# A nanobody interface on a MoaD/ThiS family protein

The binder covers a stretch of helical surface on a MoaD/ThiS family protein from unclassified Euryarchaeota, along with neighboring loops and a segment near the N-terminus. This surface mixes nonpolar side chains with charged and polar ones. All structures and binding effects described here come from calculation, and none has been measured.

Target sequence: MLQADGSRDVQETRGMGDASGGSIEVYVPYPLRGLTNGIGTVEIRAADLGQAIAELNRRFPGLAYRILDDQGRLRRFVNAFVNDEPVSHLSPNDVPLRTGDVVTILPSVAGG

Starting nanobody: EVQLVESGGGLVQAGGSLRLSCVASGITISKHMIAWYRQPPGNERDWVATIVLGLKVYADSVKGRFTVSRDNAKNTLYLQMNSLEPEDTATYYCWDYDNKIWGQGTLVTVSS

In silico complex, binder last:
Amino acid sequence: MLQADGSRDVQETRGMGDASGGSIEVYVPYPLRGLTNGIGTVEIRAADLGQAIAELNRRFPGLAYRILDDQGRLRRFVNAFVNDEPVSHLSPNDVPLRTGDVVTILPSVAGG
Amino acid sequence: EVQLVESGGGLVQAGGSLRLSCVASGITISKHMIAWYRQPPGNERDWVATIVLGLKVYADSVKGRFTVSRDNAKNTLYLQMNSLEPEDTATYYCWDYDNKIWGQGTLVTVSS
């Protein structure tokens, strides 16, 4: 087998998406779908909302910058829900997720 | 030209602490999504922690004991490891998701 194919690392890695967290769905609002190539619902493995946002950004670079401020908190113009319960007032790391949870990210009504 | 150089590994007794450093060159570390991984002897590289903007996310096995942080003036990522256990024995690596570059690793050995 030639070593010249595109694989640099022989070792397997287990990343954030391979963590022990549950399989969840994230609804991406229409204004952000330019970053997801039109995908509106993304399946992710994550143990909390912080991991979910980090994994979204790994898969679709740029999403974290639309969702988070410089301190890692949800932007004031972003609403987040877990199974219809509002969670925007919490730190993303403080929002646990379980298999089957649905995370909804919506823009707030903003002047501008 | 992008380089990540880890340091600070060593031998430590269980219950002890270590602080690892990852010095970056060729990038501005605050503008990248960067992670710590670890590879226990004879095993796969496992995700430990990721930082993007001010968001810091951790694997369940290290949450509460490890803290990732950044010093932008020194272009350096840190991993503060407290309450170390023998299971934390591994080579620790930095990973830049944007450039897909690993550092060379730094070995941490936790003795009982």
């Amino acid at each position: 087998m030639l070593q010249a194919d595109g694989s640099r690392d022989v070792q397997e890695t287990r990343g954030m998406g391979d963590a022990s967290g549950g399989s969840i769905e994230v609804y991406v609002p229409y204004p952000l779908r330019g970053l997801t190539n039109g995908i509106g619902t993304v399946e992710i493995r994550a143990a909390d909302l912080g991991q979910a946002i980090a994994e979204l950004n790994r898969r679709f670079p740029g999403l974290a910058y639309r969702i988070l401020d410089d301190q890692g908190r949800l932007r004031r113009f972003v609403n987040a829900f877990v199974n219809d319960e509002p969670v925007s007032h919490l730190s993303p790391n403080d929002v646990p997720l379980r298999t089957g949870d649905v995370v909804t990210i919506l823009p707030s009504v903003a002047g501008g | 030209e992008v380089q990540l150089v880890e340091s600070g590994g060593g031998l430590v007794q269980a219950g002890g602490s270590l602080r690892l450093s990852c010095v970056a060159s060729g990038i501005t570390i605050s503008k990248h999504m960067i992670a710590w991984y670890r590879q226990p002897p004879g095993n796969e590289r496992d995700w430990v922690a990721t930082i993007v903007l001010g968001l810091k996310v951790y694997a369940d096995s290290v949450k509460g004991r490890f803290t990732v942080s950044r010093d932008n003036a020194k272009n350096t990522l840190y991993l503060q490891m407290n309450s170390l256990e023998p299971e934390d024995t591994a080579t620790y690596y930095c990973w830049d998701y944007d450039n897909k570059i690993w550092g060379q690793g730094t070995l941490v050995t936790v003795s009982s």

Numbering is sequential along each chain and follows no antibody scheme. Mutated positions always belong to the binder. Each step is compared with the parent sequence, the best design up to that point.

## CDR1 and CDR2 against the helices

Step 1 changes M to V at position 33, in CDR1, and predicted binding is greatly reduced. M33 lies against the target's helical A54, N57 and R58, whereas the variant has no reliable pose. Valine may be too short to reach this surface.

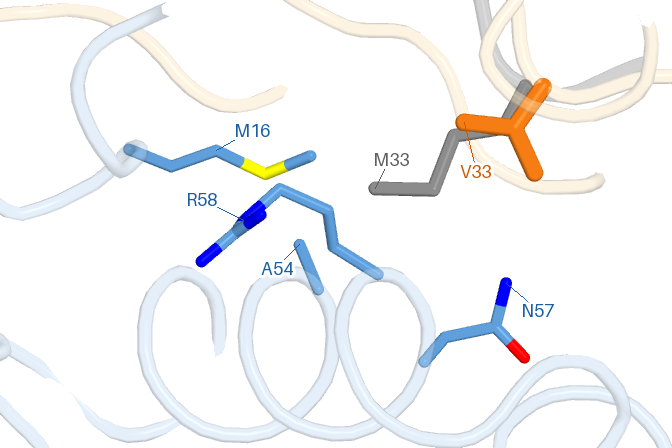
M to V at position 33 near target M16, A54, N57 and R58, with the old side chain gray, the new one orange and target residues blue. Each close-up shows one of several predicted models, with close polar atoms joined by dashes; the text counts only contacts that most of the models share.

Step 2, G to R at position 54 in CDR2, is strongly disfavored by the calculation. G54 forms a backbone-to-backbone hydrogen bond with target D70, and with arginine the complex cannot be placed with confidence. Despite the acidic target residues nearby, this turn may need glycine's small size or backbone freedom.

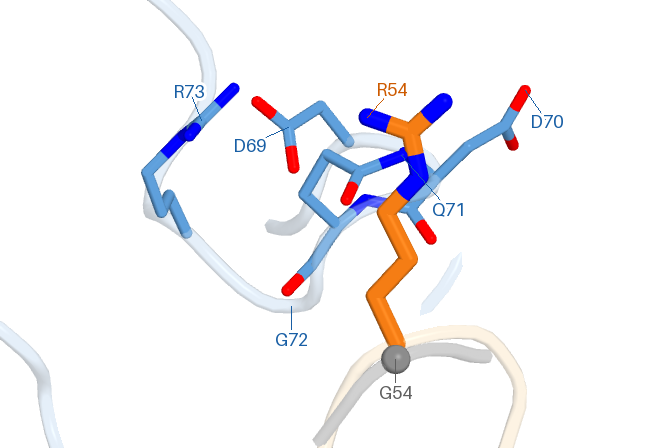
G to R at position 54, overlaid on the parent pose near target D69, D70, Q71 and G72.

Step 3 changes L to V at position 53, which is predicted to strengthen binding. Leucine touches target Y65 and L68, while valine touches A64 and Y65. Binder V52 gains contact with target A54, although G54 loses its hydrogen bond. The shorter side chain may let CDR2 settle closer to the helices. This mutation is carried forward.

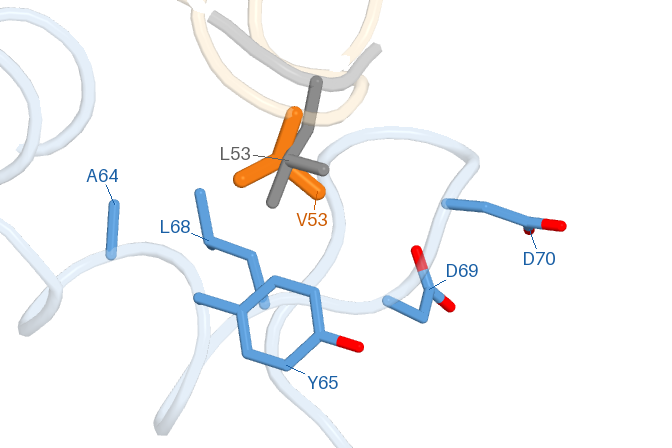
L to V at position 53 beside target A64, Y65 and L68.

Step 4 combines M to F at position 33 with Y to A at position 58, and predicted binding is improved. F33 keeps the contacts with target N57 and R58 and trades A54 for M16, a plausible partner for an aromatic ring. Binder A58 retains the hydrogen bond to target Q51, which uses the binder's backbone and needs no tyrosine ring. In the framework, Y37 gains a hydrogen bond to the backbone of target R14 as R45 loses one. Neither mutation can be credited alone, and both join the parent sequence.

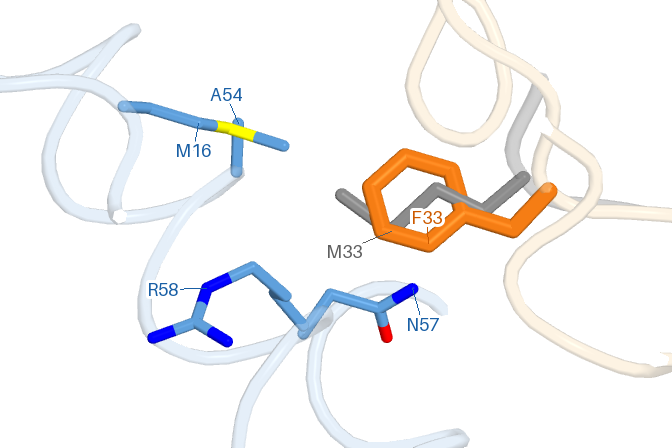
M to F at position 33 among target M16, A54, N57 and R58.

## The CDR2 turn and its surroundings

In step 5, S to P at position 30 and L to Y at position 55 together are predicted to weaken binding sharply. Binder S30 only grazes target Y65, but L55 nestles among target G50, L68, G72, P92 and N93. No dependable pose emerges. Tyrosine may crowd that pocket, or proline may distort CDR1.

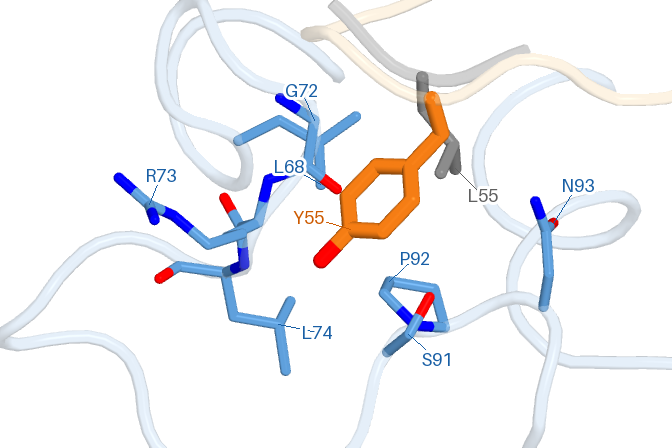
L to Y at position 55, overlaid on the parent pose near target L68, G72, P92 and N93.

Step 6 pairs V to T at position 53 with L to G at position 55, and the calculation heavily disfavors the result. In the parent sequence, V53 now touches target L68 as well as A64 and Y65, and L55 also rests on L68. Threonine adds a hydroxyl to this nonpolar patch and glycine removes a side chain from it. Either could explain why the variant lacks a convincing pose.

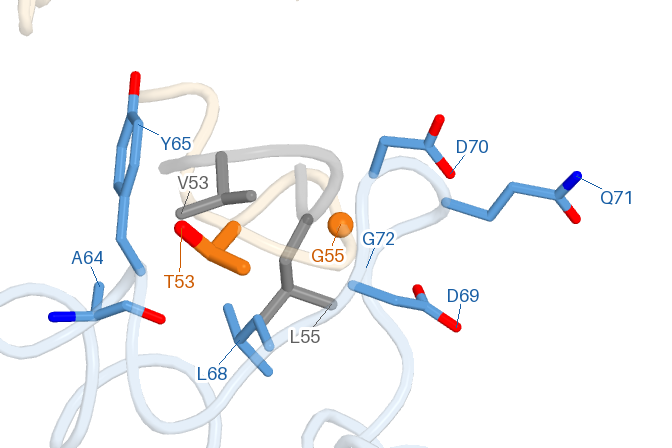
V to T at position 53 and L to G at position 55, overlaid on the parent pose near target A64, Y65, L68 and G72.

Step 7 makes V to I at position 53 and A to Y at position 58; predicted binding is much reduced. I53 keeps target A64 and Y65 but exchanges L68 for the charged D70. Y58 makes the same backbone hydrogen bond to target Q51 as alanine does. Isoleucine's extra carbon may fit poorly, though the restored tyrosine could also be responsible.

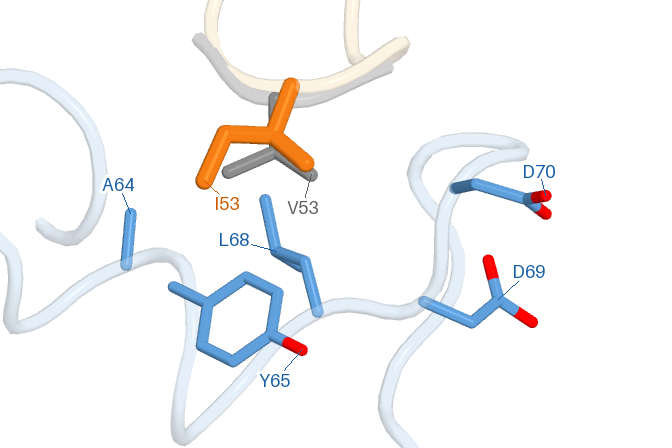
V to I at position 53 beside target A64, Y65, L68 and D70.

Step 8, S to H at position 30 with V to D at position 53, is predicted to weaken binding greatly. Its pose is too uncertain to show new contacts. Aspartate would put a negative charge against the nonpolar patch that V53 covers, close to target D69 and D70. That is a likely cost, although histidine's share is unknown.

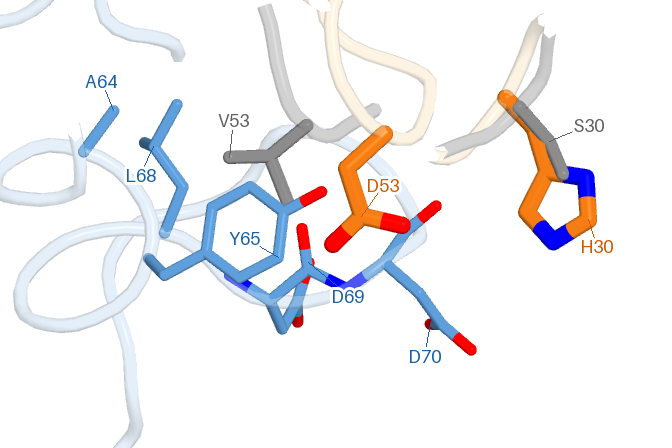
V to D at position 53 and S to H at position 30, overlaid on the parent pose near target A64, Y65, L68, D69 and D70.

## CDR3 and CDR2 across the central face

Step 9 changes Y to F at position 97, in CDR3, and is favored by the calculation. Both rings rest on target M16 and R58, and the only contact change is that binder L55 loses target G50. The contacts do not explain the gain, though shedding a hydroxyl with no hydrogen-bond partner on the target may help. F97 enters the parent sequence.

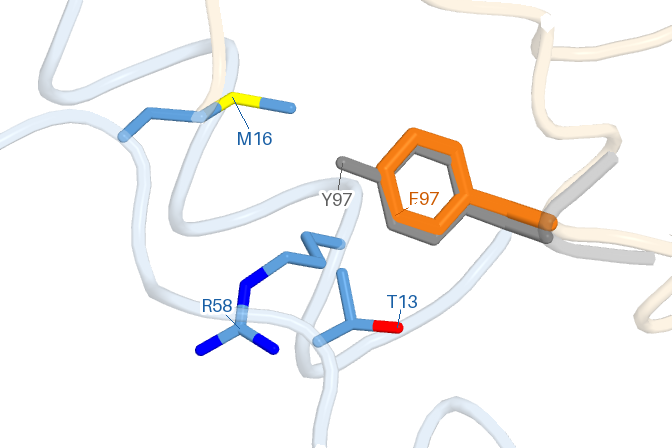
Y to F at position 97 near target T13, M16 and R58.

With step 10, T to I at position 50, predicted binding is reduced by a wide margin. T50 sits against target M16, whereas isoleucine merely brushes M16 and A54. Binder F33 also loses M16, and V52 loses target N57. The larger side chain seems to disturb its neighbors' packing.

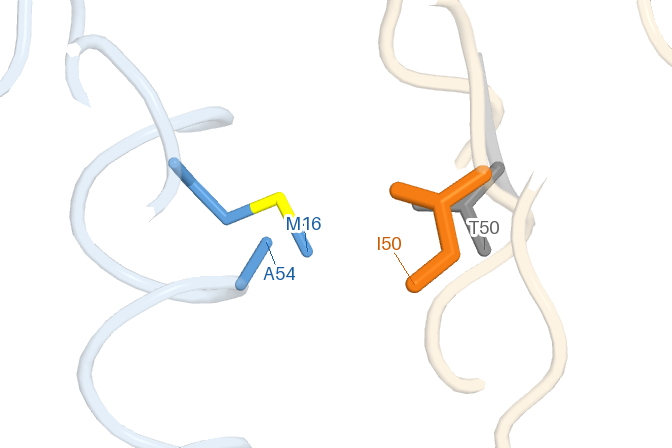
T to I at position 50 near target M16 and A54.

Step 11 changes G to S at position 54 and is predicted to weaken binding. The glycine now only skims target D70, Q71 and G72. Serine hydrogen-bonds to the D70 backbone and touches Q71, while binder V53 gains a backbone hydrogen bond with target G72. These additions do not explain the loss, but a turn that needs glycine would fit both this result and step 2.

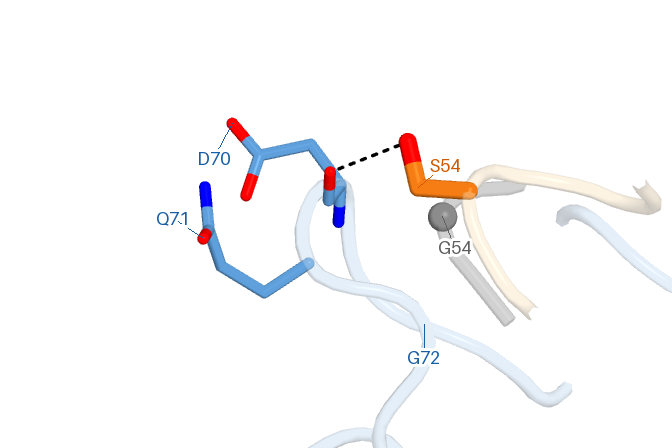
G to S at position 54 beside target D70, Q71 and G72.

Step 12 combines K to N at position 56 with F to Y at position 97, a pair that is strongly disfavored by the calculation. N56 keeps the backbone hydrogen bond to target N93, Y97 still touches target M16 and R58, and a few contacts appear elsewhere, so the contacts offer no clear cause. Reversing step 9 probably contributes, and the effect of losing the lysine cannot be separated from it.

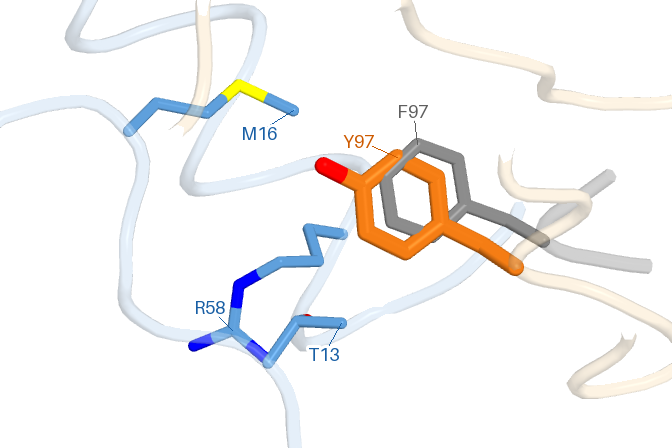
F to Y at position 97 near target T13, M16 and R58.

## The flanks of CDR2 and the edge of CDR3

Step 13 makes V to T at position 52 and L to W at position 55, and predicted binding is far lower. In the parent sequence, V52 meets target A54 and N57, and L55 fits among target L68, G72, P92 and N93. The variant yields no trustworthy pose. Tryptophan may be too bulky, or threonine too polar for its site.

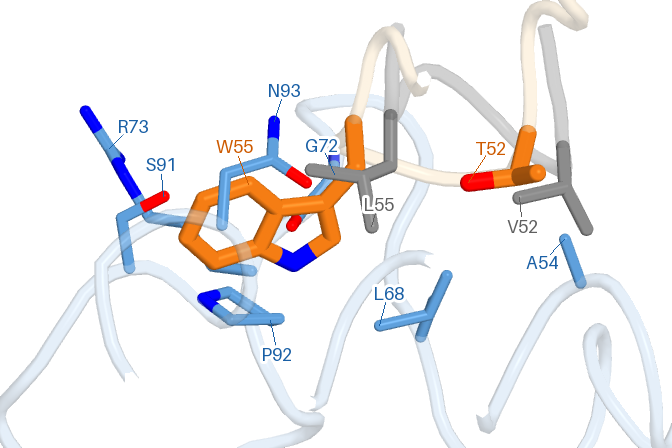
L to W at position 55 and V to T at position 52, overlaid on the parent pose near target A54, L68, G72, P92 and N93.

In step 14, V to I at position 57 with F to Y at position 97 is predicted to weaken binding severely. V57 lies against target G50 and Q51 and F97 against target M16 and R58, but the variant cannot be positioned reliably. Valine's close approach to a helical glycine may leave no room for another carbon, although the return of Y97 clouds that inference.

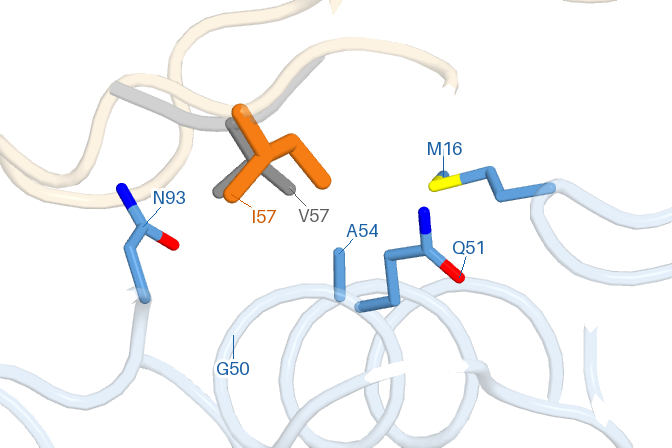
V to I at position 57 near target G50, Q51 and A54.

Step 15 changes V to L at position 53, and the calculation strongly disfavors it. Leucine keeps target Y65 and L68 and adds a backbone hydrogen bond with G72, but loses A64. Binder V52 also loses target A54 and N57. This mirrors step 3 and supports the idea that valine lets its neighbor reach the helix.

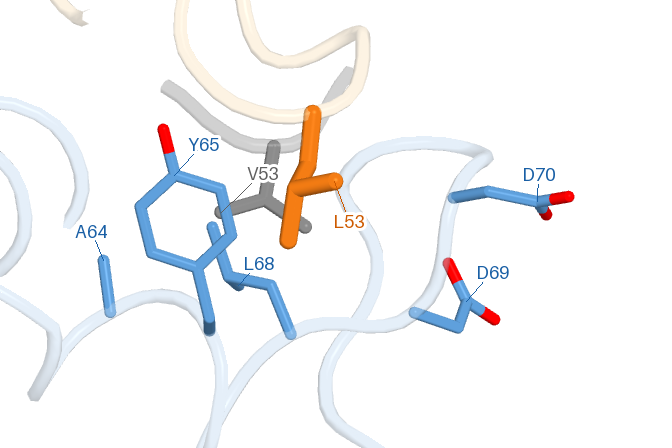
V to L at position 53 beside target A64, Y65 and L68.

After step 16, K to T at position 100 in CDR3, predicted binding is greatly reduced. Neither residue touches the target consistently, yet framework E44 loses its packing and salt bridge with target R14. The effect appears indirect, and the contacts do not reveal how it travels.

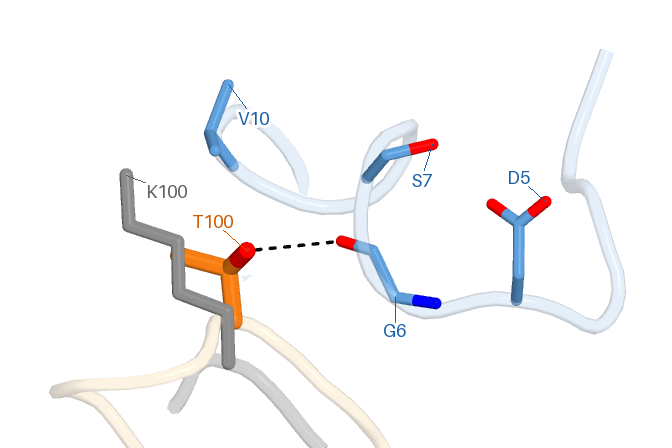
K to T at position 100, with target D5, G6, S7 and V10.

## What the target wants from a binder

The best design is the one from step 9, with F33, V53, A58 and F97. Its modelled interface is confident, and its predicted binding is greatly improved over the start.

Final nanobody: EVQLVESGGGLVQAGGSLRLSCVASGITISKHFIAWYRQPPGNERDWVATIVVGLKVAADSVKGRFTVSRDNAKNTLYLQMNSLEPEDTATYYCWDFDNKIWGQGTLVTVSS

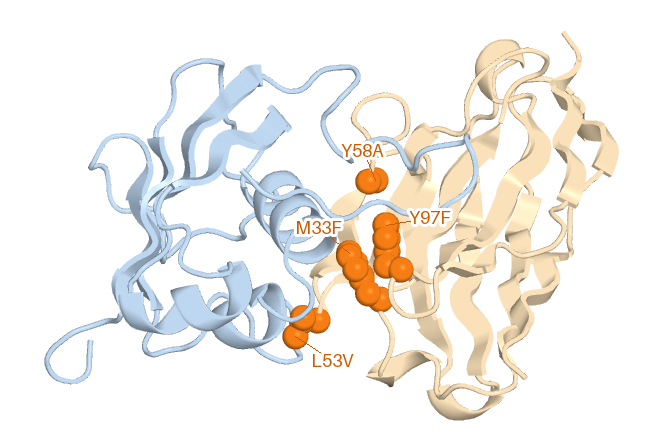
The final complex, with the target pale blue, the binder pale orange and side chains that differ from the start as orange spheres.

The predictions favor phenylalanine at binder position 97 against target M16 and R58, with a second one at 33 (tested only together with A58) and a compact threonine at 50. In CDR2 they favor valine at 53 on target A64, Y65 and L68, followed by glycine at 54. Binder V52, L55 and V57 supply further nonpolar packing, though their replacements appear only in paired mutations.

Polar contacts surround this core. The binder's backbone at 56 and 58 bonds to target N93 and Q51. Framework E44 and D46 pair with target R14, and K63 with target D48; these charges are not varied here.

The calculations argue against valine at 33, isoleucine at 50, leucine at 53, serine or arginine at 54 and threonine at 100, and they prefer to leave the hydroxyl off the ring at 97. More tentatively, they disfavor polar residues at 53 and either glycine or large rings at 55. On this surface, a close fit of modest side chains appears to matter more than extra bulk or extra hydrogen bonds.